Mutating a nanobody against a Lactobacillus DUF2922 protein

The surface in question is a largely hydrophobic patch on a DUF2922 domain-containing protein from Lactobacillus. Leucines from its strands lie beside alanines and isoleucines from a helix, with loops and a few lysines around the rim. The binder is a nanobody, numbered sequentially along its chain, like the target, rather than by an antibody convention. All structures and binding outcomes here were computed, and none was measured.

Target sequence: MAETTKALKLTFTNSEGKKSSLTLSKVAKDLTPEIIGQAMEKISQANVFNKEGKDLYISPQGAVYIERTVTDAYTNPEAKDDKQD

Starting nanobody: EVQLQASGGGLVQAGGSLRLSCAASGRTSSIFAMAWFRQAPGKEREFVTAINSIFDTISYTDSVKGRFTISRDNAKNTVYLEMNSLKPEDTAVYYCATDHGKVVTDLYDEEEYNYWGQGTQVTVSS

Computed backbone of the complex, before any changes:
Amino acid sequence: MAETTKALKLTFTNSEGKKSSLTLSKVAKDLTPEIIGQAMEKISQANVFNKEGKDLYISPQGAVYIERTVTDAYTNPEAKDDKQD
Amino acid sequence: EVQLQASGGGLVQAGGSLRLSCAASGRTSSIFAMAWFRQAPGKEREFVTAINSIFDTISYTDSVKGRFTISRDNAKNTVYLEMNSLKPEDTAVYYCATDHGKVVTDLYDEEEYNYWGQGTQVTVSS
């Protein structure tokens, strides 16, 4: 069986002018650019995310959806301890 | 640091209504999600409802849809739970919970919430 997950990666410019990303899981998969942009503005205007003296999410840059599919290749039918899968 | 105070519980007959409040204090500017969970005697704590202000989304567990309504007063940093058409199965201690300094999107997962209120008892008699 394959399992697919979809995450939304938001990219901002931090207070040092470098990129800083925030990845959100379990979001609606068909958010519009307008809704995503409004969410990014709320995050940057809150300005409560700091790490090592840097404000992480100062200016919105863009967003992408990331899909990850995990497909089972082998499962030991007698597994009691986890081994290489 | 955030402190949560849940209130408004009580004893009510089936079919009745209650309104719960969860007031947040402390460093509330970084709160983007608030949730209600409940724990009935002898059962594990379960998700009831949550509100996320980043995407303006609200989620309810299926058993309360149409009967419970969550709302938020941003000026007071308070979340309300209007409970109507109460059933004996709704009897539980109701806990409010929130994040601090992160954007919670898995609203059902109690491990996503770092701050919890003390709970308020709701008892629905048959």
């Amino acid at each position: 069986m394959a399992e697919t997950t979809k995450a939304l990666k938001l990219t901002f410019t931090n207070s040092e002018g470098k990129k800083s990303s925030l990845t959100l899981s379990k979001v609606a998969k068909d958010l519009t650019p307008e809704i995503i942009g409004q969410a990014m503005e709320k995050i940057s205007q809150a300005n409560v995310f700091n790490k090592e003296g840097k404000d992480l999410y100062i200016s919105p840059q863009g967003a992408v959806y990331i899909e990850r599919t995990v497909t089972d290749a082998y499962t030991n039918p007698e597994a009691k301890d986890d081994k290489q899968d | 640091e955030v402190q949560l105070q849940a209130s408004g519980g009580g004893l009510v007959q089936a079919g009745g209504s209650l309104r719960l409040s969860c007031a947040a204090s402390g460093r509330t500017s970084s709160i983007f999600a608030m949730a209600w969970f409940r724990q009935a005697p002898g059962k594990e704590r379960e998700f009831v409802t949550a509100i996320n202000s980043i995407f303006d989304t609200i989620s309810y567990t299926d058993s309360v849809k149409g009967r419970f309504t969550i709302s938020r007063d941003n000026a007071k940093n308070t979340v309300y739970l209007e409970m109507n058409s109460l059933k004996p199965e709704d009897t539980a201690v109701y806990y409010c919970a929130t994040d601090h300094g992160k954007v919670v999107t898995d609203l059902y997962d109690e491990e996503e919430y770092n701050y919890w209120g003390q709970g308020t008892q709701v008892t629905v008699s048959s």

The starting nanobody, which served as the first lead, could not be placed reliably on the target, so its residues had no assignable contacts. When leucine in place of Phe55 (CDR2) and valine in place of Thr105 (CDR3) were introduced, the predicted complex was weaker. Its position stayed uncertain, and neither mutation could be singled out.

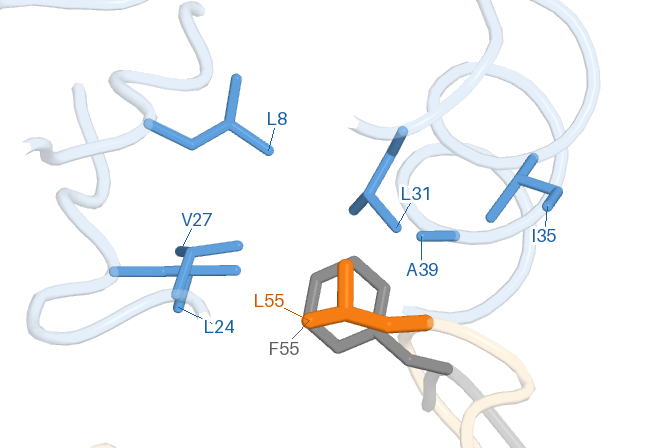
Leucine in place of Phe55, with the old side chain gray, the new one orange and target residues, including Leu24, Val27 and Leu31, blue. Only one of the repeated predictions is pictured each time, with dashes for its possible hydrogen bonds; the description keeps to bonds found in a majority of the models.

Next, arginine in place of Lys102 and serine in place of Tyr108 were examined, both in CDR3. Predicted binding was essentially unaffected by keeping the one positive charge and removing the other residue's ring, and no binding mode emerged.

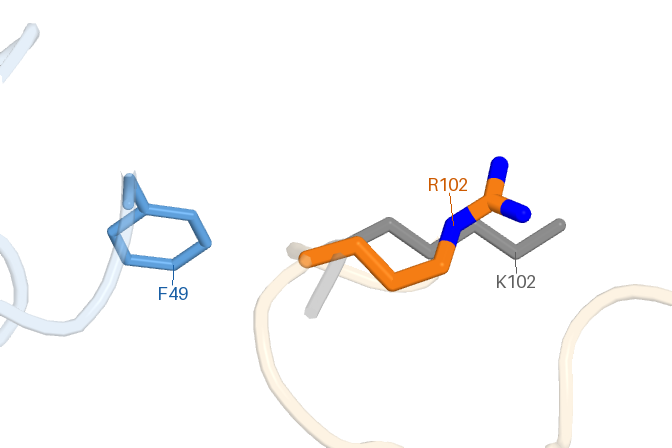
Arginine in place of Lys102, with target Phe49.

Next to the current lead, the variant with leucine in place of Asp106 in CDR3 was predicted to bind about equally well. Trading this charge for a hydrocarbon did not settle the nanobody on the target.

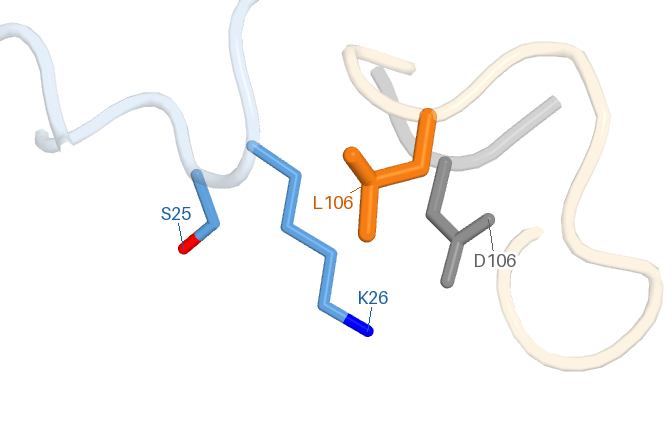
Leucine in place of Asp106, with target Ser25 and Lys26.

With valine in place of Phe55 and methionine in place of Lys102, the modelled complex was weaker. A ring and a charge had gone together, and there were no dependable contacts to show which mattered.

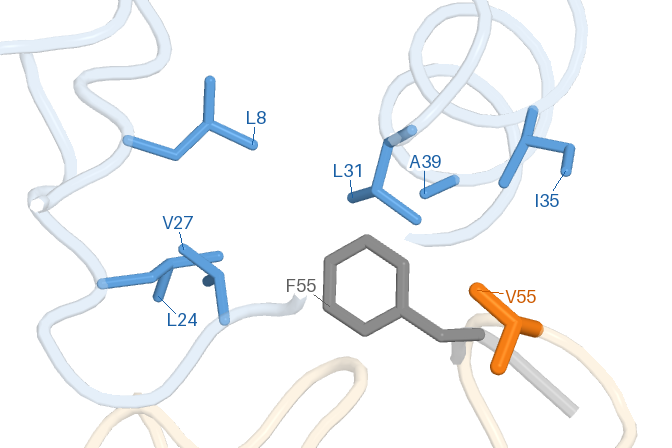
Valine in place of Phe55, with target Leu8, Leu24, Val27 and Leu31.

Tyrosine in place of Phe55 was then examined alone. Predicted binding was diminished. The placement remained unresolved, but a single added hydroxyl was evidently unwelcome.

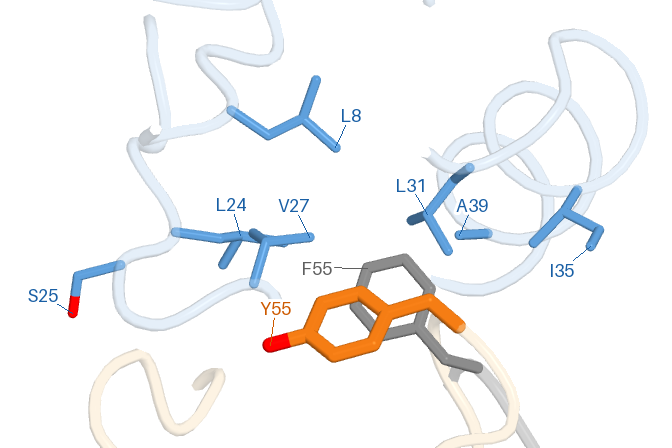
Tyrosine in place of Phe55, with target Leu24, Ser25, Val27 and Leu31.

The variant with tyrosine in place of Lys102 and arginine in place of Thr105 was expected to bind about as well as the current lead. Moving the positive charge along CDR3 produced no definite interface.

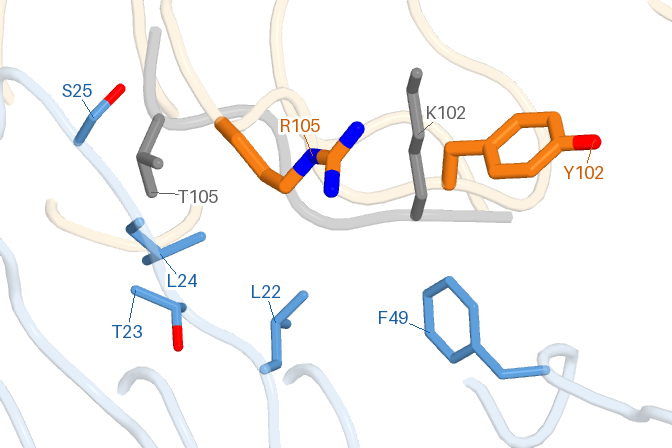
Arginine in place of Thr105 and tyrosine in place of Lys102, the old binder laid onto the new pose, with target Leu22, Leu24 and Phe49.

When arginine in place of Thr105 was introduced by itself, the predicted complex was much the same and still poorly defined. This suggested that the tyrosine at 102 had made little difference either.

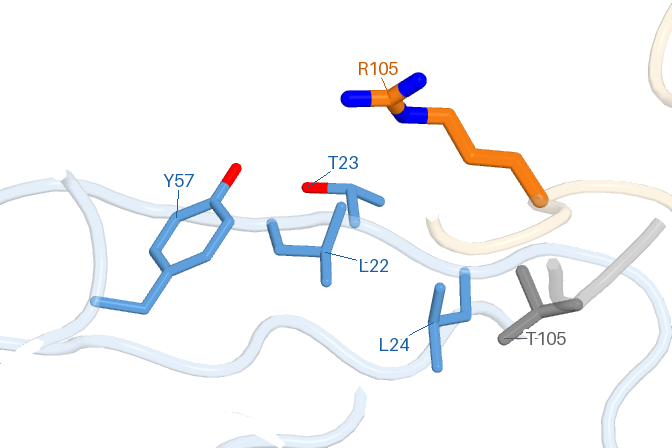
Arginine in place of Thr105, the old binder laid onto the new pose, with target Leu22, Thr23 and Leu24.

Alanine in place of Val103 and isoleucine in place of Thr105 were examined together in CDR3. Computed binding was diminished. With no trustworthy placement, the cause could have been the smaller side chain at 103, the lost hydroxyl at 105, or both.

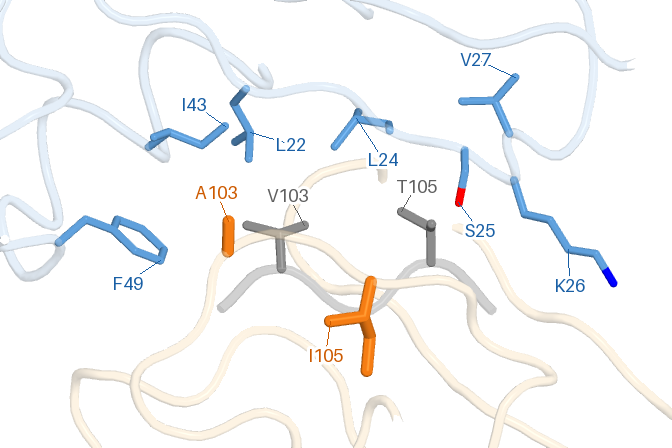
Isoleucine in place of Thr105 and alanine in place of Val103, with target Leu22, Leu24, Lys26 and Phe49.

Compared with the current lead, the variant with threonine in place of Ser30 (CDR1) and glycine in place of Phe55 was predicted to bind worse. No contacts were available to explain it, although every variant lacking Phe55 had so far lost ground.

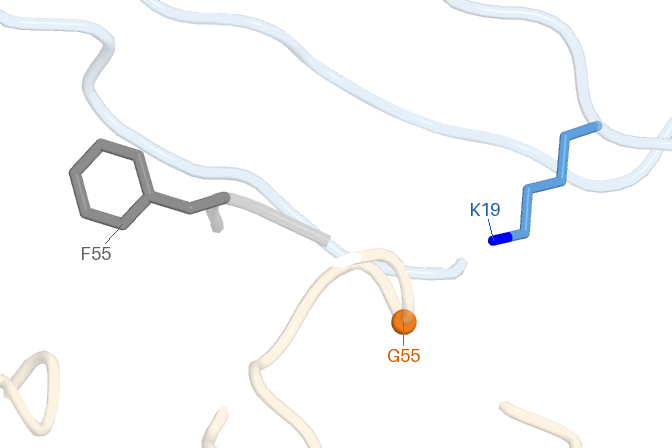
Glycine in place of Phe55, the old binder laid onto the new pose, with target Lys19.

When aspartate in place of Thr105 was introduced, the predicted complex was tighter, and this variant became the current lead. The nanobody now had a defined position. Asp105 lay against target Leu24, Ser25 and Lys26, hydrogen-bonding to Ser25 and to the backbone of Ser25 and Lys26. A short carboxylate is well suited to accepting bonds from a loop's amide groups, and the nearby lysine may have favored its charge. That would explain why arginine had offered no such benefit.

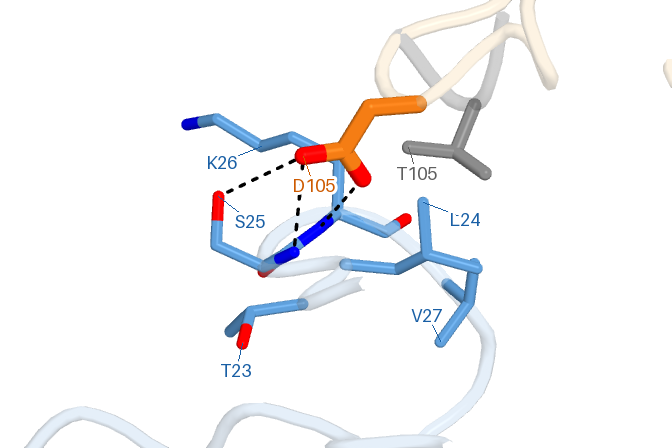
Aspartate in place of Thr105, with target Leu24, Ser25, Lys26 and Val27.

On this background, isoleucine in place of Gly101 and serine in place of Asp105 were examined. Gly101, in CDR3, had only grazed target Phe49, while Asp105 had held the loop. Predicted binding was greatly diminished, and the defined pose was lost. Removing the carboxylate and crowding position 101 were both plausible causes.

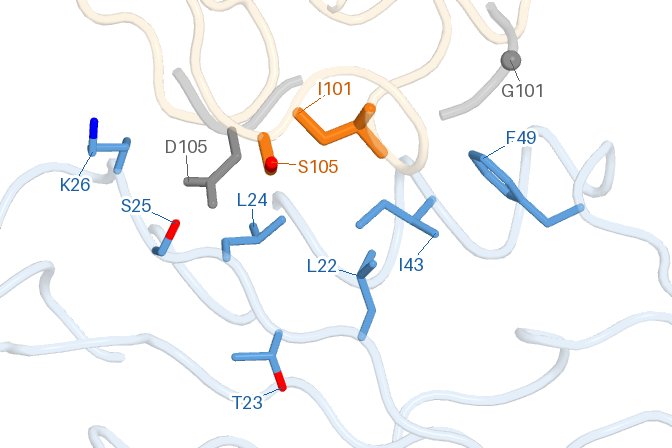
Serine in place of Asp105 and isoleucine in place of Gly101, with target Ser25, Lys26 and Phe49.

Tyrosine in place of Phe55 was then tried in the current lead, where the phenyl ring nestled among target Leu8, Leu24, Val27, Leu31 and Ala39. This variant was predicted to bind far worse and could no longer be placed with confidence. The pocket probably offered neither room nor a partner for a hydroxyl, consistent with the earlier tyrosine result.

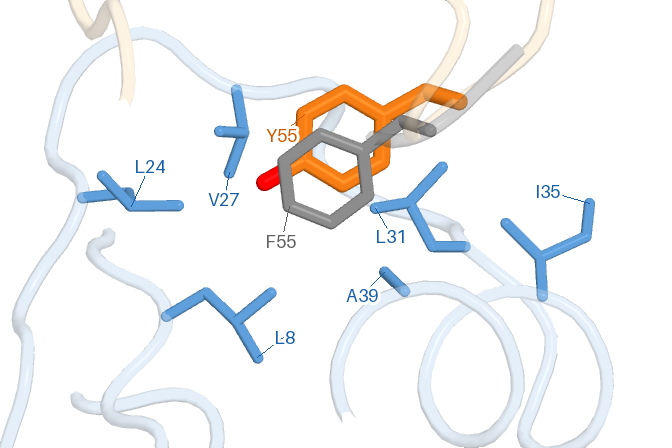
Tyrosine in place of Phe55, with target Leu8, Leu24, Val27, Leu31 and Ala39.

Tyrosine in place of both Phe55 and Asp105 altered the pocket residue and the loop-binding residue at once. The modelled complex was far weaker, with no settled orientation. Since Tyr55 alone had done as much, this said little about Tyr105.

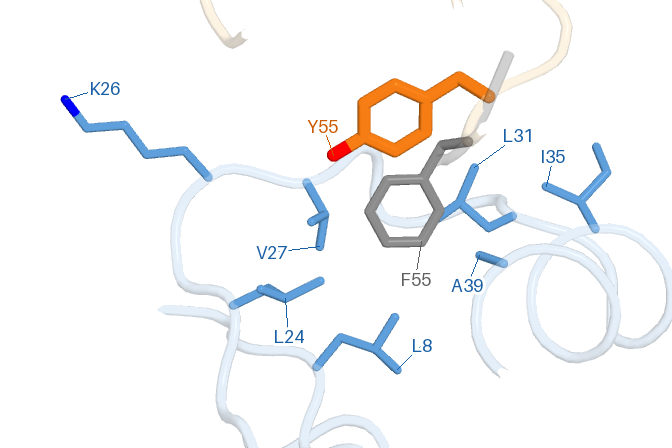
Tyrosine in place of Phe55, with target Leu24, Lys26, Val27 and Leu31.

Phenylalanine in place of Gly101, which had just brushed target Phe49, was examined next. Predicted binding was sharply diminished and the interface became indeterminate. CDR3 may have needed glycine's small size or backbone freedom here, which would also fit the variant carrying isoleucine.

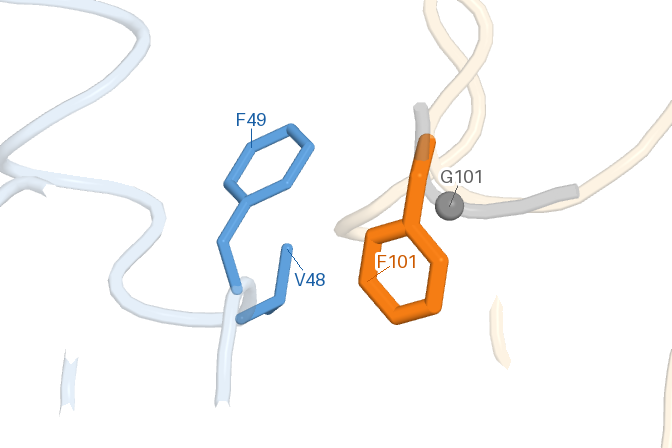
Phenylalanine in place of Gly101, with target Val48 and Phe49.

Another variant carried tryptophan in place of Ser53 (CDR2) and isoleucine in place of Val103. Ser53 had made a backbone hydrogen bond with target Lys42, and Val103 had rested on target Leu22, Leu24, Ile43 and Phe49. It was predicted to bind far better and became the current lead. Both new residues kept their predecessors' partners, while Phe55 gained contact with target Ala28 and Asp105 added hydrogen bonds to the backbone of target Val27, including one from its own main chain. Isoleucine's extra carbon may have filled the hydrophobic patch more fully, but the contacts revealed no role for the tryptophan ring, and the credit could not be divided.

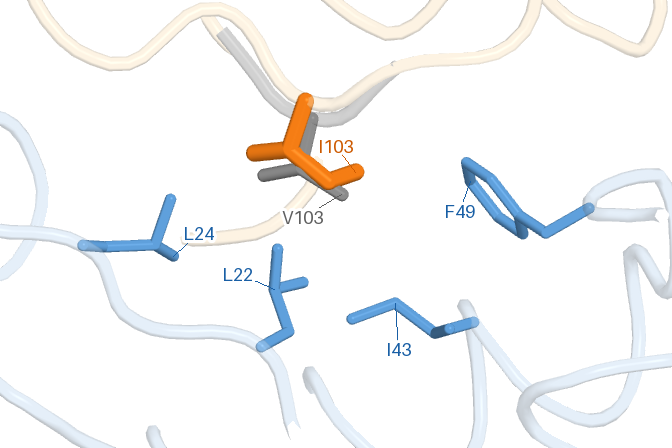
Isoleucine in place of Val103, with target Leu22, Leu24, Ile43 and Phe49.

Proline in place of Asp105 changed a residue that now bonded along target Ser25, Lys26 and Val27. The predicted complex was far weaker. Pro105 made no lasting contact, Phe55 lost target Ala28 and Ile35, and Ile103 lost target Leu22. Proline has neither a carboxylate nor a backbone NH, and losing the grip on the loop apparently loosened the hydrophobic contacts too.

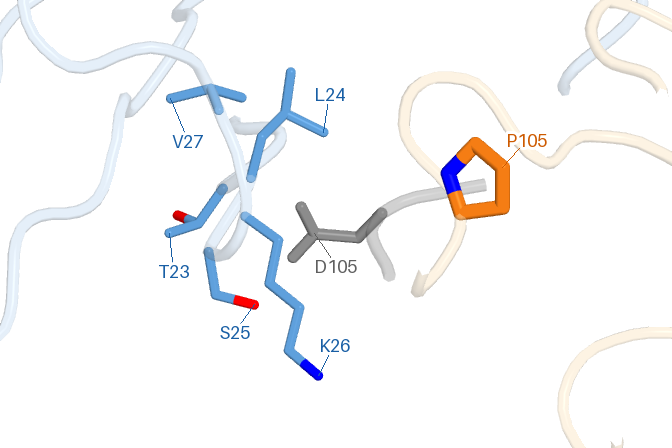
Proline in place of Asp105, with target Leu24, Ser25, Lys26 and Val27.

Aspartate in place of Asn52 and valine in place of Thr57 were examined together in CDR2. Asn52 had only skimmed target Val27, and Thr57 had no consistent partner. Predicted binding was enhanced, and both mutations were kept. Asp52 and Val57 each pressed against Val27, and the binder's Ile54 gained contact with target Lys42, although Phe55 lost target Ile35. Swapping threonine's hydroxyl for a methyl plausibly suited a hydrophobic neighbor, but neither mutation was tested alone.

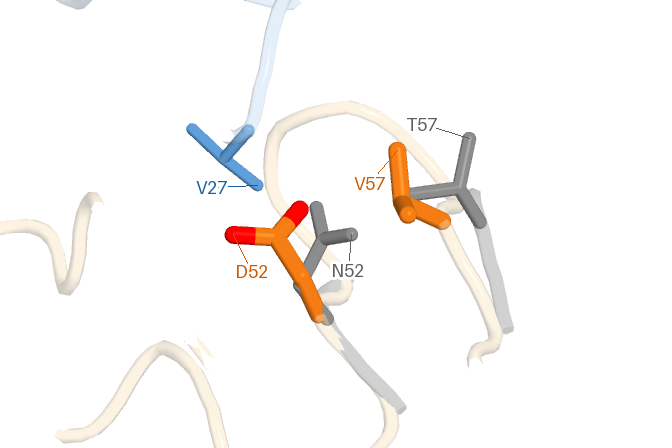
Aspartate in place of Asn52 and valine in place of Thr57, with target Val27.

That variant, carrying Asp52, Trp53, Val57, Ile103 and Asp105, was the best overall. It was predicted to bind far better than the starting nanobody, with moderate confidence in the interface.

Final nanobody: EVQLQASGGGLVQAGGSLRLSCAASGRTSSIFAMAWFRQAPGKEREFVTAIDWIFDVISYTDSVKGRFTISRDNAKNTVYLEMNSLKPEDTAVYYCATDHGKIVDDLYDEEEYNYWGQGTQVTVSS

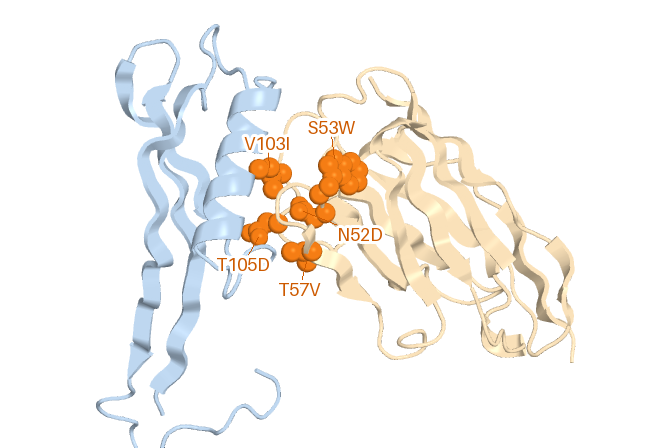
The whole final complex, with the target pale blue, the binder pale orange and side chains that differ from the start as orange spheres.

For this target, the predictions favor a hydrophobic center held beside a hydrogen-bonded loop. Binder position 55 calls for phenylalanine, whose final partners were target Leu10, Leu24, Val27, Ala28, Leu31 and Ala39. Position 103 suits a branched aliphatic side chain against target Leu22, Leu24, Ile43 and Phe49. Position 105 favors aspartate, bonding to the target backbone from Ser25 to Val27.

Around these, the model placed the binder's Phe32 on target Ala46, Val48 and Phe49, Ile54 against the helix, and Asp52, Val57 and Leu107 around target Val27. Binder Asp56 and Asp106 formed salt bridges with target Lys42 and Lys26, respectively, though none of these outer contacts was tested alone in a well-placed complex. The predictions argue against a hydroxyl on the ring at 55, and less directly against smaller residues there, as well as against bulk at 101 and giving up the aspartate at 105, particularly for proline.